Client: What surrounds the lysine that juts from a helix in this site? The target is a phage tail assembly protein from Archaea, possibly just one domain of it, and the starting design is a 78-residue minibinder.

Target: MPLKLQGVLSDKITINDYTFEVKGLSRLKAYEYLKKVQEMKLQSEDKVNVDTVCELENWLVDQAISDEKGRQLVKDLPRNEFDQVINLIFKLSGLELTPESKNS

Starting design: MEEERRERIKILRKMIKVIRKKIRRVDRAIEEVEEIEETGGDPAAEEILIVLLVLYHRLQRMLFSLEEELEEEERRAQ

A model of the two together, with the target as the first chain:
């Protein structure tokens, strides 16, 4: 039987009654993200540049959301809600830090 | 009011200290795993490195958010 694969996962989110798609990163884009984290860690031997942290988050949004209005709505979210979108991007990308737990 | 704000500042400083400690631990772990990957090419090392790098970025995001909150609380406490 041939191998069947799903490809990049996606989900939809709604902000202010506007619904749009969020996609996980491809393996190559996920690798690019990880290299950017390594570079962020190394750019200052003692201190991480705060602007670099925020720029990396915006980069993730730009890769995961093709809808221009959606991207702007996400970038304008309060921090706690923005973090939820970032976490969704990680989940869809297979970069989730904790395995899904089963709730009965 | 002033007592409640002082308590929030104390809590924020403690949380920041904890997060900074975790960042240092993750940073050291990344270095150790990178060395293992360079010498052996163990596929488990790559998987661990991925988790550590994602965690490192998350911790830096948490630190940024807490430091912003602390600065705001300290400004209001003048």
């Amino acid at each position: 039987m041939p191998l069947k694969l799903q490809g990049v996962l996606s989900d939809k989110i709604t902000i202010n009654d506007y619904t749009f798609e969020v996609k996980g990163l491809s393996r190559l884009k996920a690798y690019e993200y990880l290299k950017k984290v390594q570079e962020m860690k190394l750019q200052s031997e003692d201190k991480v540049n705060v602007d670099t942290v925020c720029e990396l988050e915006n980069w993730l949004v730009d890769q995961a959301i093709s809808d221009e209005k959606g991207r702007q709505l996400v970038k304008d979210l309060p921090r706690n809600e923005f973090d939820q979108v970032i976490n969704l991007i990680f989940k869809l990308s297979g970069l989730e830090l904790t395995p899904e737990s089963k709730n009965s | 009011m002033e007592e409640e704000r002082r308590e929030r500042i104390k809590i924020l400083r403690k949380m920041i200290k904890v997060i900074r400690k975790k960042i240092r631990r993750v940073d050291r772990a990344i270095e150790e795993v990178e060395e293992i990957e360079e010498t052996g090419g163990d596929p488990a090392a790559e998987e661990i490195l991925i988790v550590l790098l994602v965690l490192y970025h998350r911790l830096q995001r948490m630190l940024f958010s807490l430091e912003e909150e602390l600065e705001e609380e300290e400004r209001r406490a003048q």

Consultant: That is the target's K41. It forms salt bridges with the binder's D27 and E31 and lies against the binder's I30 and Y56. The binder's second helix supplies most other contacts, running from the target's L34, V37 and L97 to its charged E57, R79 and D83. Every structure and binding outcome here is a computer prediction, not a measurement.

Client: Take the start as the working design. Would the R61->N mutant bind more weakly or more strongly?

Consultant: More weakly, the prediction says. On the binder's second helix, R61 forms salt bridges with the target's E57 and D83 and rests on its I86. Short, neutral asparagine reaches only E57, and the binder's E68 also loses its bridge to the target's R79. This acidic patch seems to want a long, positive side chain.

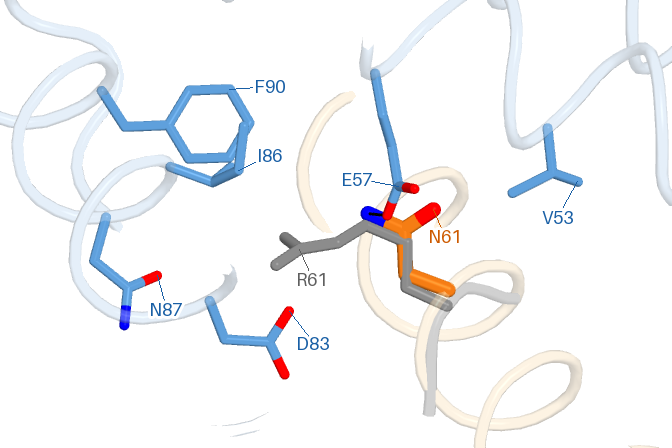
R61->N near the target's E57, D83 and I86, with the old side chain gray, the new one orange and target residues blue. Throughout, dashed lines are the polar contacts of just the one model drawn; the text goes by what most predictions agree on, which may be fewer bonds.

Client: True or false: with R58->Q and E67->M, the binder holds less tightly than the working design.

Consultant: False; it is predicted to hold more tightly, and becomes the working design. Position 58 trades a hydrogen bond to the target's N87 and contact with its L97 for packing on its F90. E67 has no steady partner, whereas methionine reaches the target's V48. Covering those hydrophobic side chains may help, though neither swap can be credited alone.

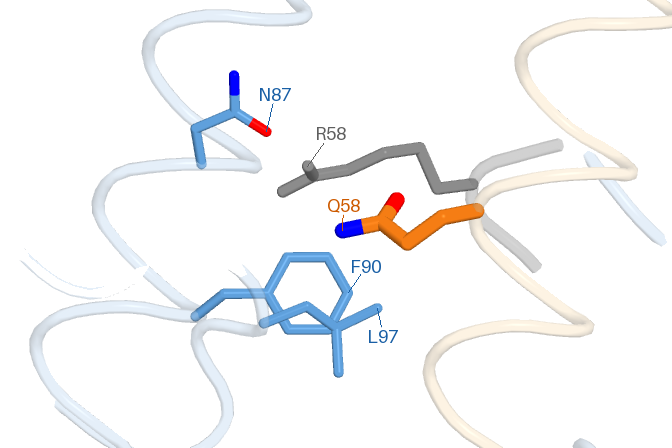
R58->Q beside the target's N87, F90 and L97.

Client: Do I50->A and H57->I give better affinity?

Consultant: No, predicted affinity is about equal, so neither is kept. Alanine only grazes the target's L34, where I50 sits snugly. Isoleucine at 57 retains the target's V37 and M40 but loses its L56 and the hydrogen bond to its Y33. New hydrogen bonds from the binder's R61 to the target's N87 and D83 backbone may compensate.

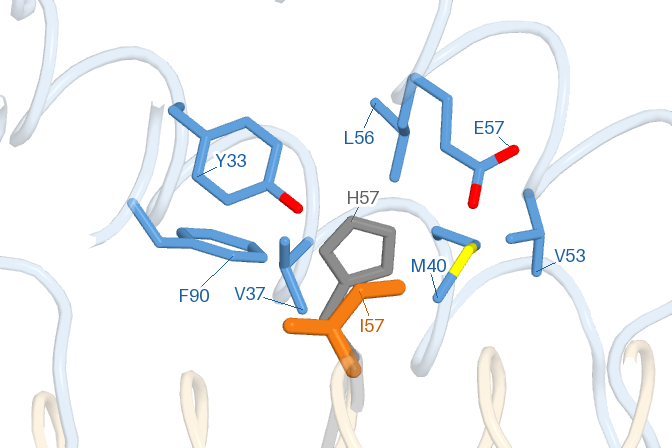
H57->I among the target's Y33, V37, M40 and L56.

Client: Is it a worse binder after L53->H and Y56->V?

Consultant: Yes, far worse in the prediction, with no reliable bound arrangement. In the working design, L53 nestles against the target's L34, V37 and Q38, and Y56 covers its M40 and K41. A polar ring replacing leucine and a small valine replacing tyrosine could each spoil that fit.

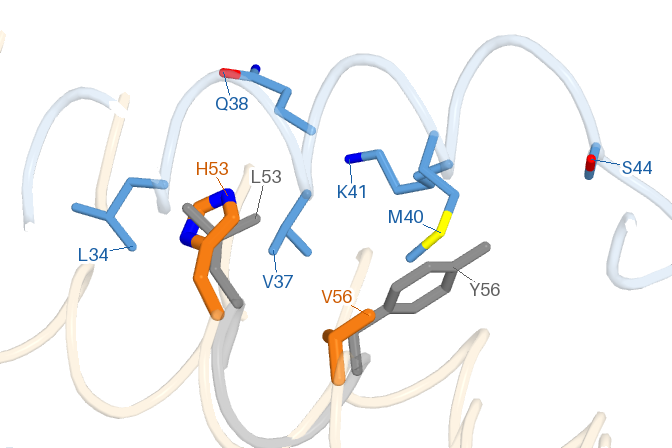
L53->H and Y56->V facing the target's L34, V37, Q38, M40 and K41.

Client: With E31->L, E34->V, V54->M and Q58->K, is binding tightened or loosened?

Consultant: Greatly loosened, by the look of the prediction, and the binder's placement is uncertain. The first-helix swaps remove the groups that pair with the target's K41 and Q38. The others alter side chains lying on its L95, L97 and F90. Any of them could be responsible.

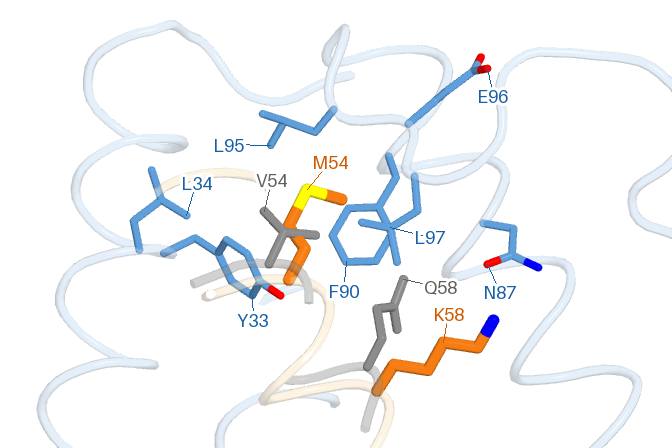
V54->M and Q58->K near the target's F90, L95 and L97.

Client: Would the mutant with E34->T and L53->S bind more weakly or more strongly?

Consultant: Much more weakly, most likely; no convincing complex is predicted. Both original residues touch the target's Q38, E34 through a hydrogen bond. Threonine may be too short to preserve that bond, and serine offers little to the target's hydrophobic L34 and V37.

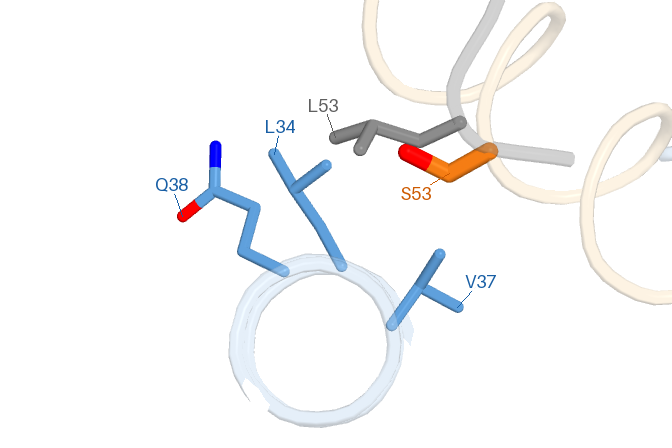
L53->S opposite the target's L34, V37 and Q38.

Client: True or false: D27->E, L53->M, L55->H and Q60->E together make it bind less tightly.

Consultant: True, far less tightly as modelled, with no trustworthy placement. Position 27 stays acidic and 53 stays hydrophobic, but both change shape. Histidine replaces a leucine resting on the target's L97, and position 60, which only brushes its M40, S44 and V53, gains a charge. Burying polar groups may be costly, but the cause is unresolved.

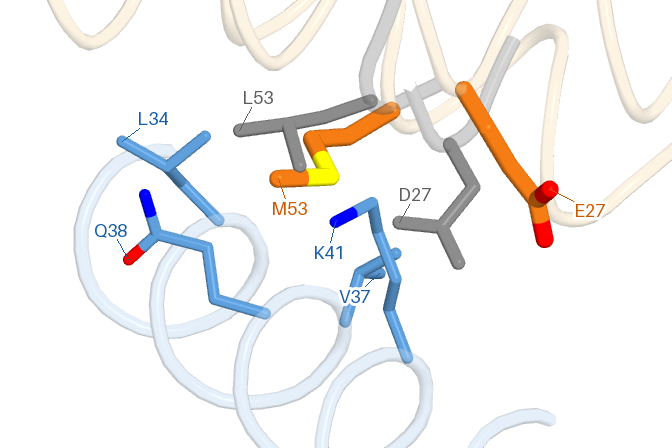
L53->M and D27->E beside the target's L34, V37, Q38 and K41.

Client: Do L53->V and Q58->K improve affinity?

Consultant: No, predicted affinity is far poorer, and the binder finds no dependable position. Valine has less reach than leucine toward the target's L34 and V37, while lysine puts a charge by its F90. The starting design tolerates arginine there, so I suspect position 53 more, without proof.

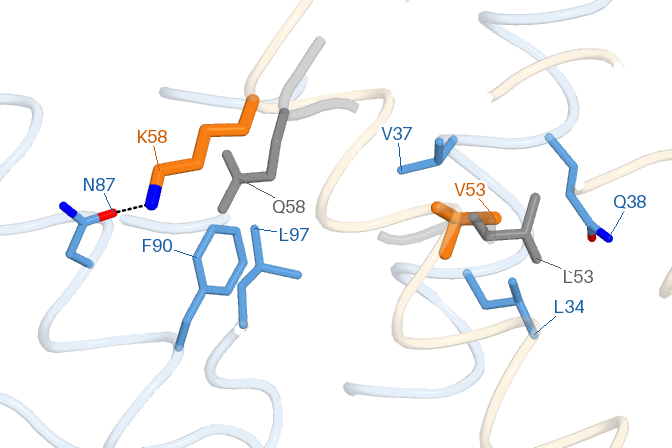
L53->V and Q58->K near the target's L34, V37, Q38 and F90.

Client: Is it a worse binder after R20->K, D27->S, F64->V and E69->N?

Consultant: No, it is predicted to bind better, and this becomes the working design. Valine at 64 keeps the target's V50 and exchanges its C54 and R79 for its V53, perhaps a closer hydrophobic fit. Serine gives up the salt bridge to the target's K41, though the binder's E31 now packs against that lysine. Positions 20 and 69 have no steady partners before or after. The gain belongs to the set.

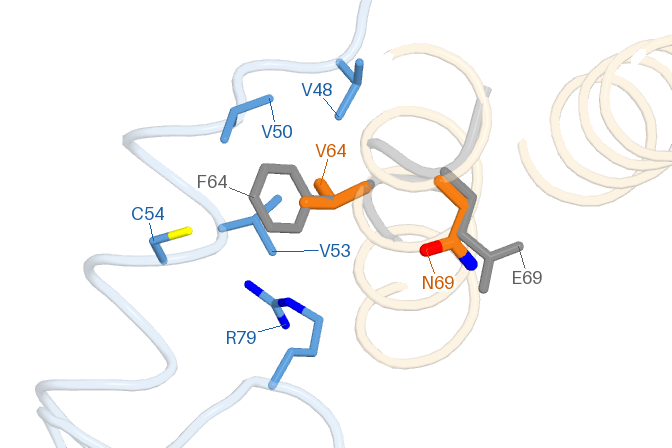
F64->V and E69->N, with the target's V50, V53, C54 and R79.

Client: With L53->Q, V54->I, L55->Y and S65->N, is binding tightened or loosened?

Consultant: Loosened a great deal, as computed. Glutamine only skims the target's L34, V37 and Q38, and asparagine slips away from its R79. Positions 54 and 55 both keep contact with its L97. Lost leucine packing at 53 is a plausible cause, though the binder's E46 also drops its hydrogen bond to the target's Y31.

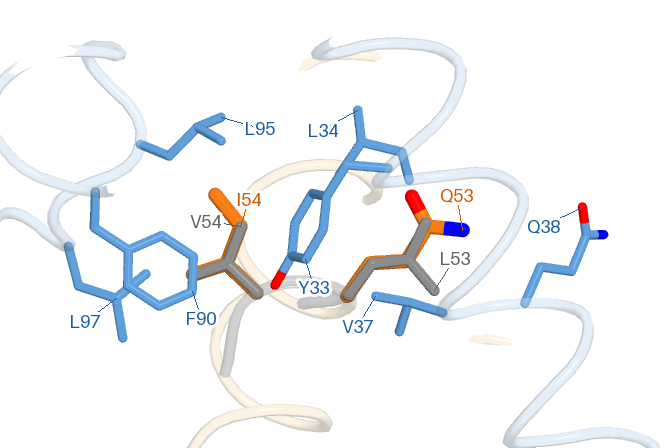
V54->I and L53->Q by the target's L34, V37, Q38, L95 and L97.

Client: Would the mutant with L55->D, H57->I, R61->N and V64->S bind more weakly or more strongly?

Consultant: Far more weakly, it is predicted, with no credible docking. R61->N, already unfavorable alone, removes the charge facing the target's E57 and D83, and H57->I cannot hydrogen-bond to its Y33. Aspartate and serine replace hydrophobic partners of its L97, V50 and V53, probably compounding the damage.

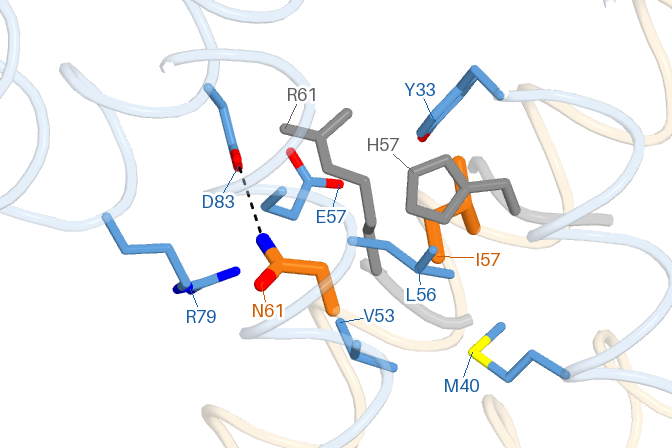
H57->I and R61->N near the target's Y33, M40, E57 and D83.

Client: True or false: the L63->A mutant binds less tightly than the working design.

Consultant: False; predicted binding is tighter, so the swap joins the working design. Alanine still touches the target's V48, as leucine does. On the binder's first helix, K20 now reaches V48 too, while I23 and R24 meet the target's D46. The smaller side chain seems to make room for that target loop to settle against both helices.

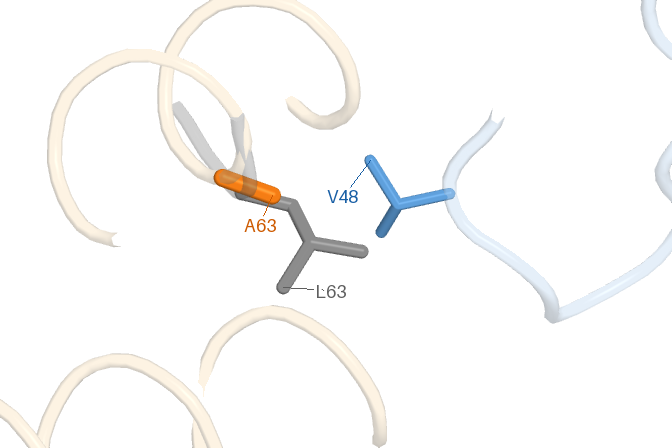
L63->A next to the target's V48.

Client: Does V54->I give better affinity?

Consultant: No, about equal affinity is expected, and valine stays. Valine touches the target's F90, L95 and L97; isoleucine keeps the leucines but loses F90. This hydrophobic patch apparently accepts either branched side chain.

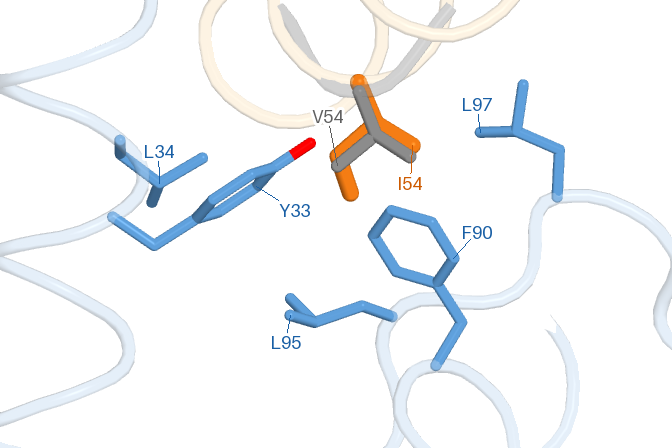
V54->I among the target's F90, L95 and L97.

Client: Is it a worse binder after V54->A?

Consultant: Yes, it is predicted to bind worse. Alanine makes only glancing contact with the target's Y33, L34, L95 and L97. Since isoleucine also loses the target's F90 at no evident cost, the likelier problem is too little bulk against those leucines.

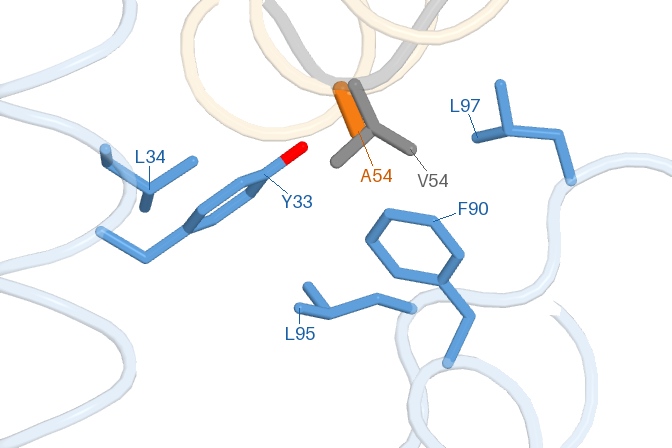
V54->A among the target's Y33, L34, F90, L95 and L97.

Client: With E46->P, L53->E, Q60->N and S65->D, is binding tightened or loosened?

Consultant: Loosened, judging by the prediction. Proline loses the hydrogen bond to the target's Y31, and asparagine the one to its K47 backbone. Glutamate at 53 hydrogen-bonds to the target's Q38 but abandons its L34 and V37. Aspartate gains a salt bridge to the target's R79, yet sits near its like-charged D83. The new polar contacts seem not to repay the losses.

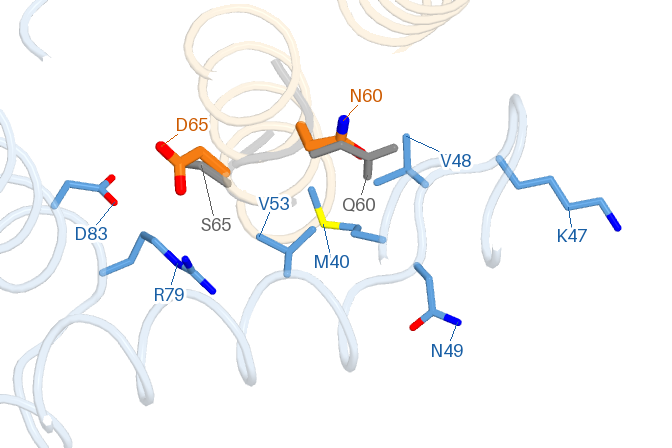
Q60->N and S65->D near the target's M40, K47, V53, R79 and D83.

Client: Would the mutant with E2->K and V54->I bind more weakly or more strongly?

Consultant: Probably neither; the predictions are roughly equal. Position 2 has no steady target contact with either charge, and isoleucine again lies on the target's L95 and L97. The working design stands.

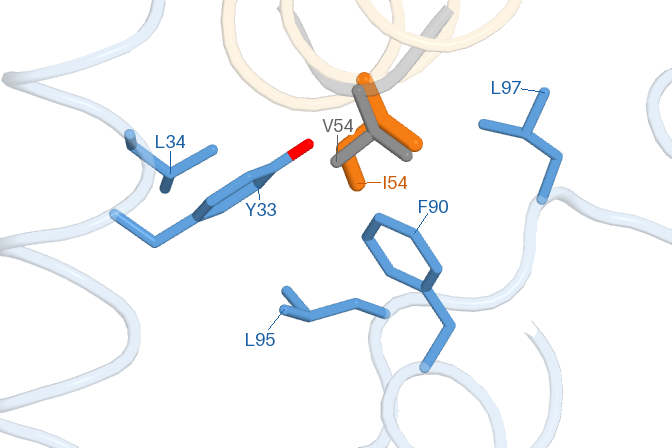
V54->I beside the target's F90, L95 and L97.

Client: True or false: the V51->K mutant binds less tightly.

Consultant: False; modelled binding is roughly equal, and the swap is dropped. Both side chains merely brush the target's L97, so the charge can presumably stay in water at the interface's rim.

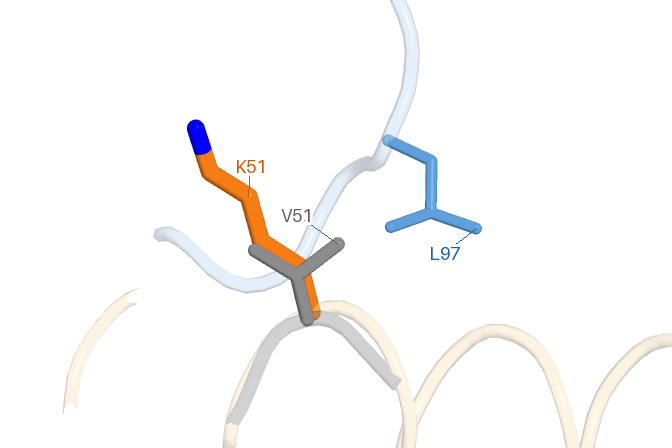
V51->K near the target's L97.

Client: Do M1->S and E72->N give better affinity?

Consultant: No, computed affinity is about the same, and neither is kept. These positions, near opposite ends of the binder's chain, have no lasting target contact before or after. A salt bridge appears between the binder's R28 and the target's D46, without evident benefit.

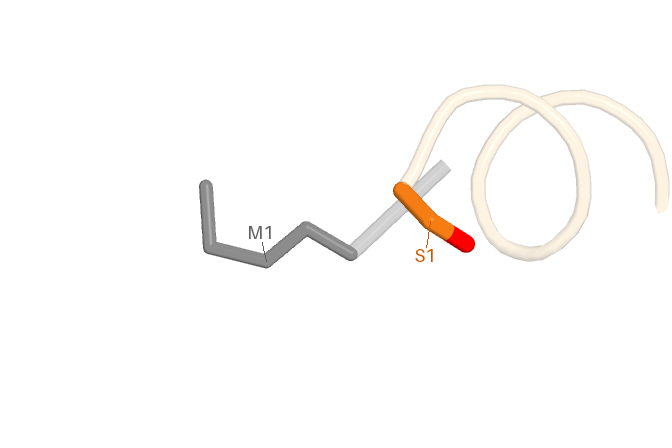
M1->S, with no target residue close enough to draw.

Client: Is it a worse binder after E46->F and E68->D?

Consultant: No, it is predicted to bind about the same, so the working design remains. Phenylalanine replaces a hydrogen bond to the target's Y31 with packing against it, while the shorter aspartate loses the salt bridge to its R79. Either these edge contacts matter little or the changes cancel.

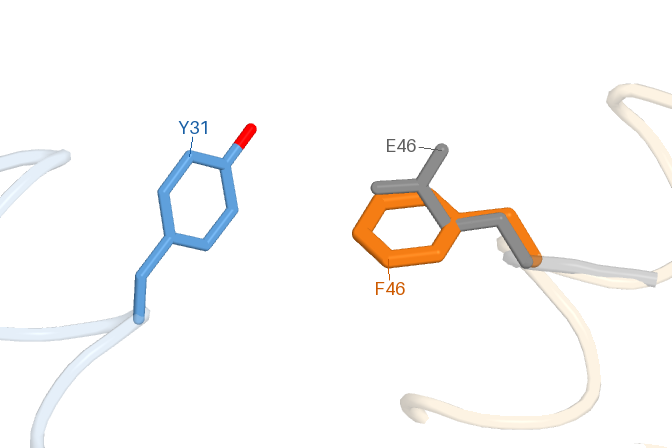
E46->F beside the target's Y31.

Client: Which design comes out best overall?

Consultant: The one carrying R20->K, D27->S, R58->Q, L63->A, F64->V, E67->M and E69->N. Its modelled interface is confident, and its predicted binding is far better than the start's.

Final design: MEEERRERIKILRKMIKVIKKKIRRVSRAIEEVEEIEETGGDPAAEEILIVLLVLYHQLQRMAVSLMENLEEEERRAQ

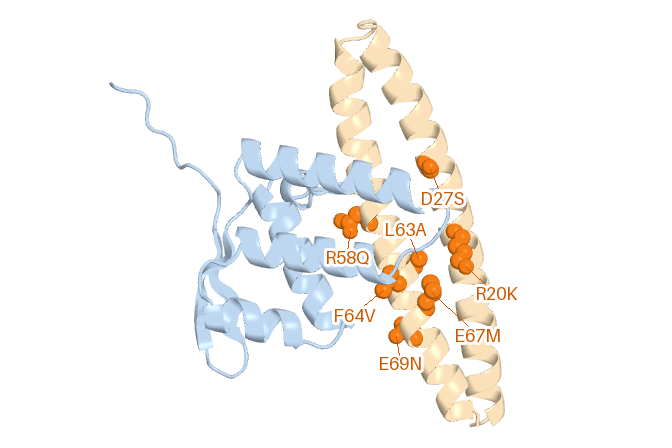
The whole final complex, with the target pale blue, the binder pale orange and side chains that differ from the start as orange spheres.

Client: What does this target want from a binder?

Consultant: The predictions favor a hydrophobic core on the binder's second helix, with charge pairing alongside. The clearest evidence, from single swaps, supports arginine at 61 for the target's E57 and D83, valine or isoleucine at 54 for its L95 and L97, and a small alanine at 63 by its V48. They also favor leucine at 53 against the target's L34 and V37: every mutant replacing it fares worse, though always with other swaps present.

Q58 on the target's F90, V64 on its V50 and V53, and M67 on its V48 are favored as parts of groups. The binder's E31, E34 and Y56 hold the target's K41, Q38 and M40, but are never changed alone. The rim and chain ends look tolerant. The predictions argue against shrinking 54, taking away the long positive side chain at 61, restoring leucine's bulk at 63, or trading core hydrophobic packing for polar contacts.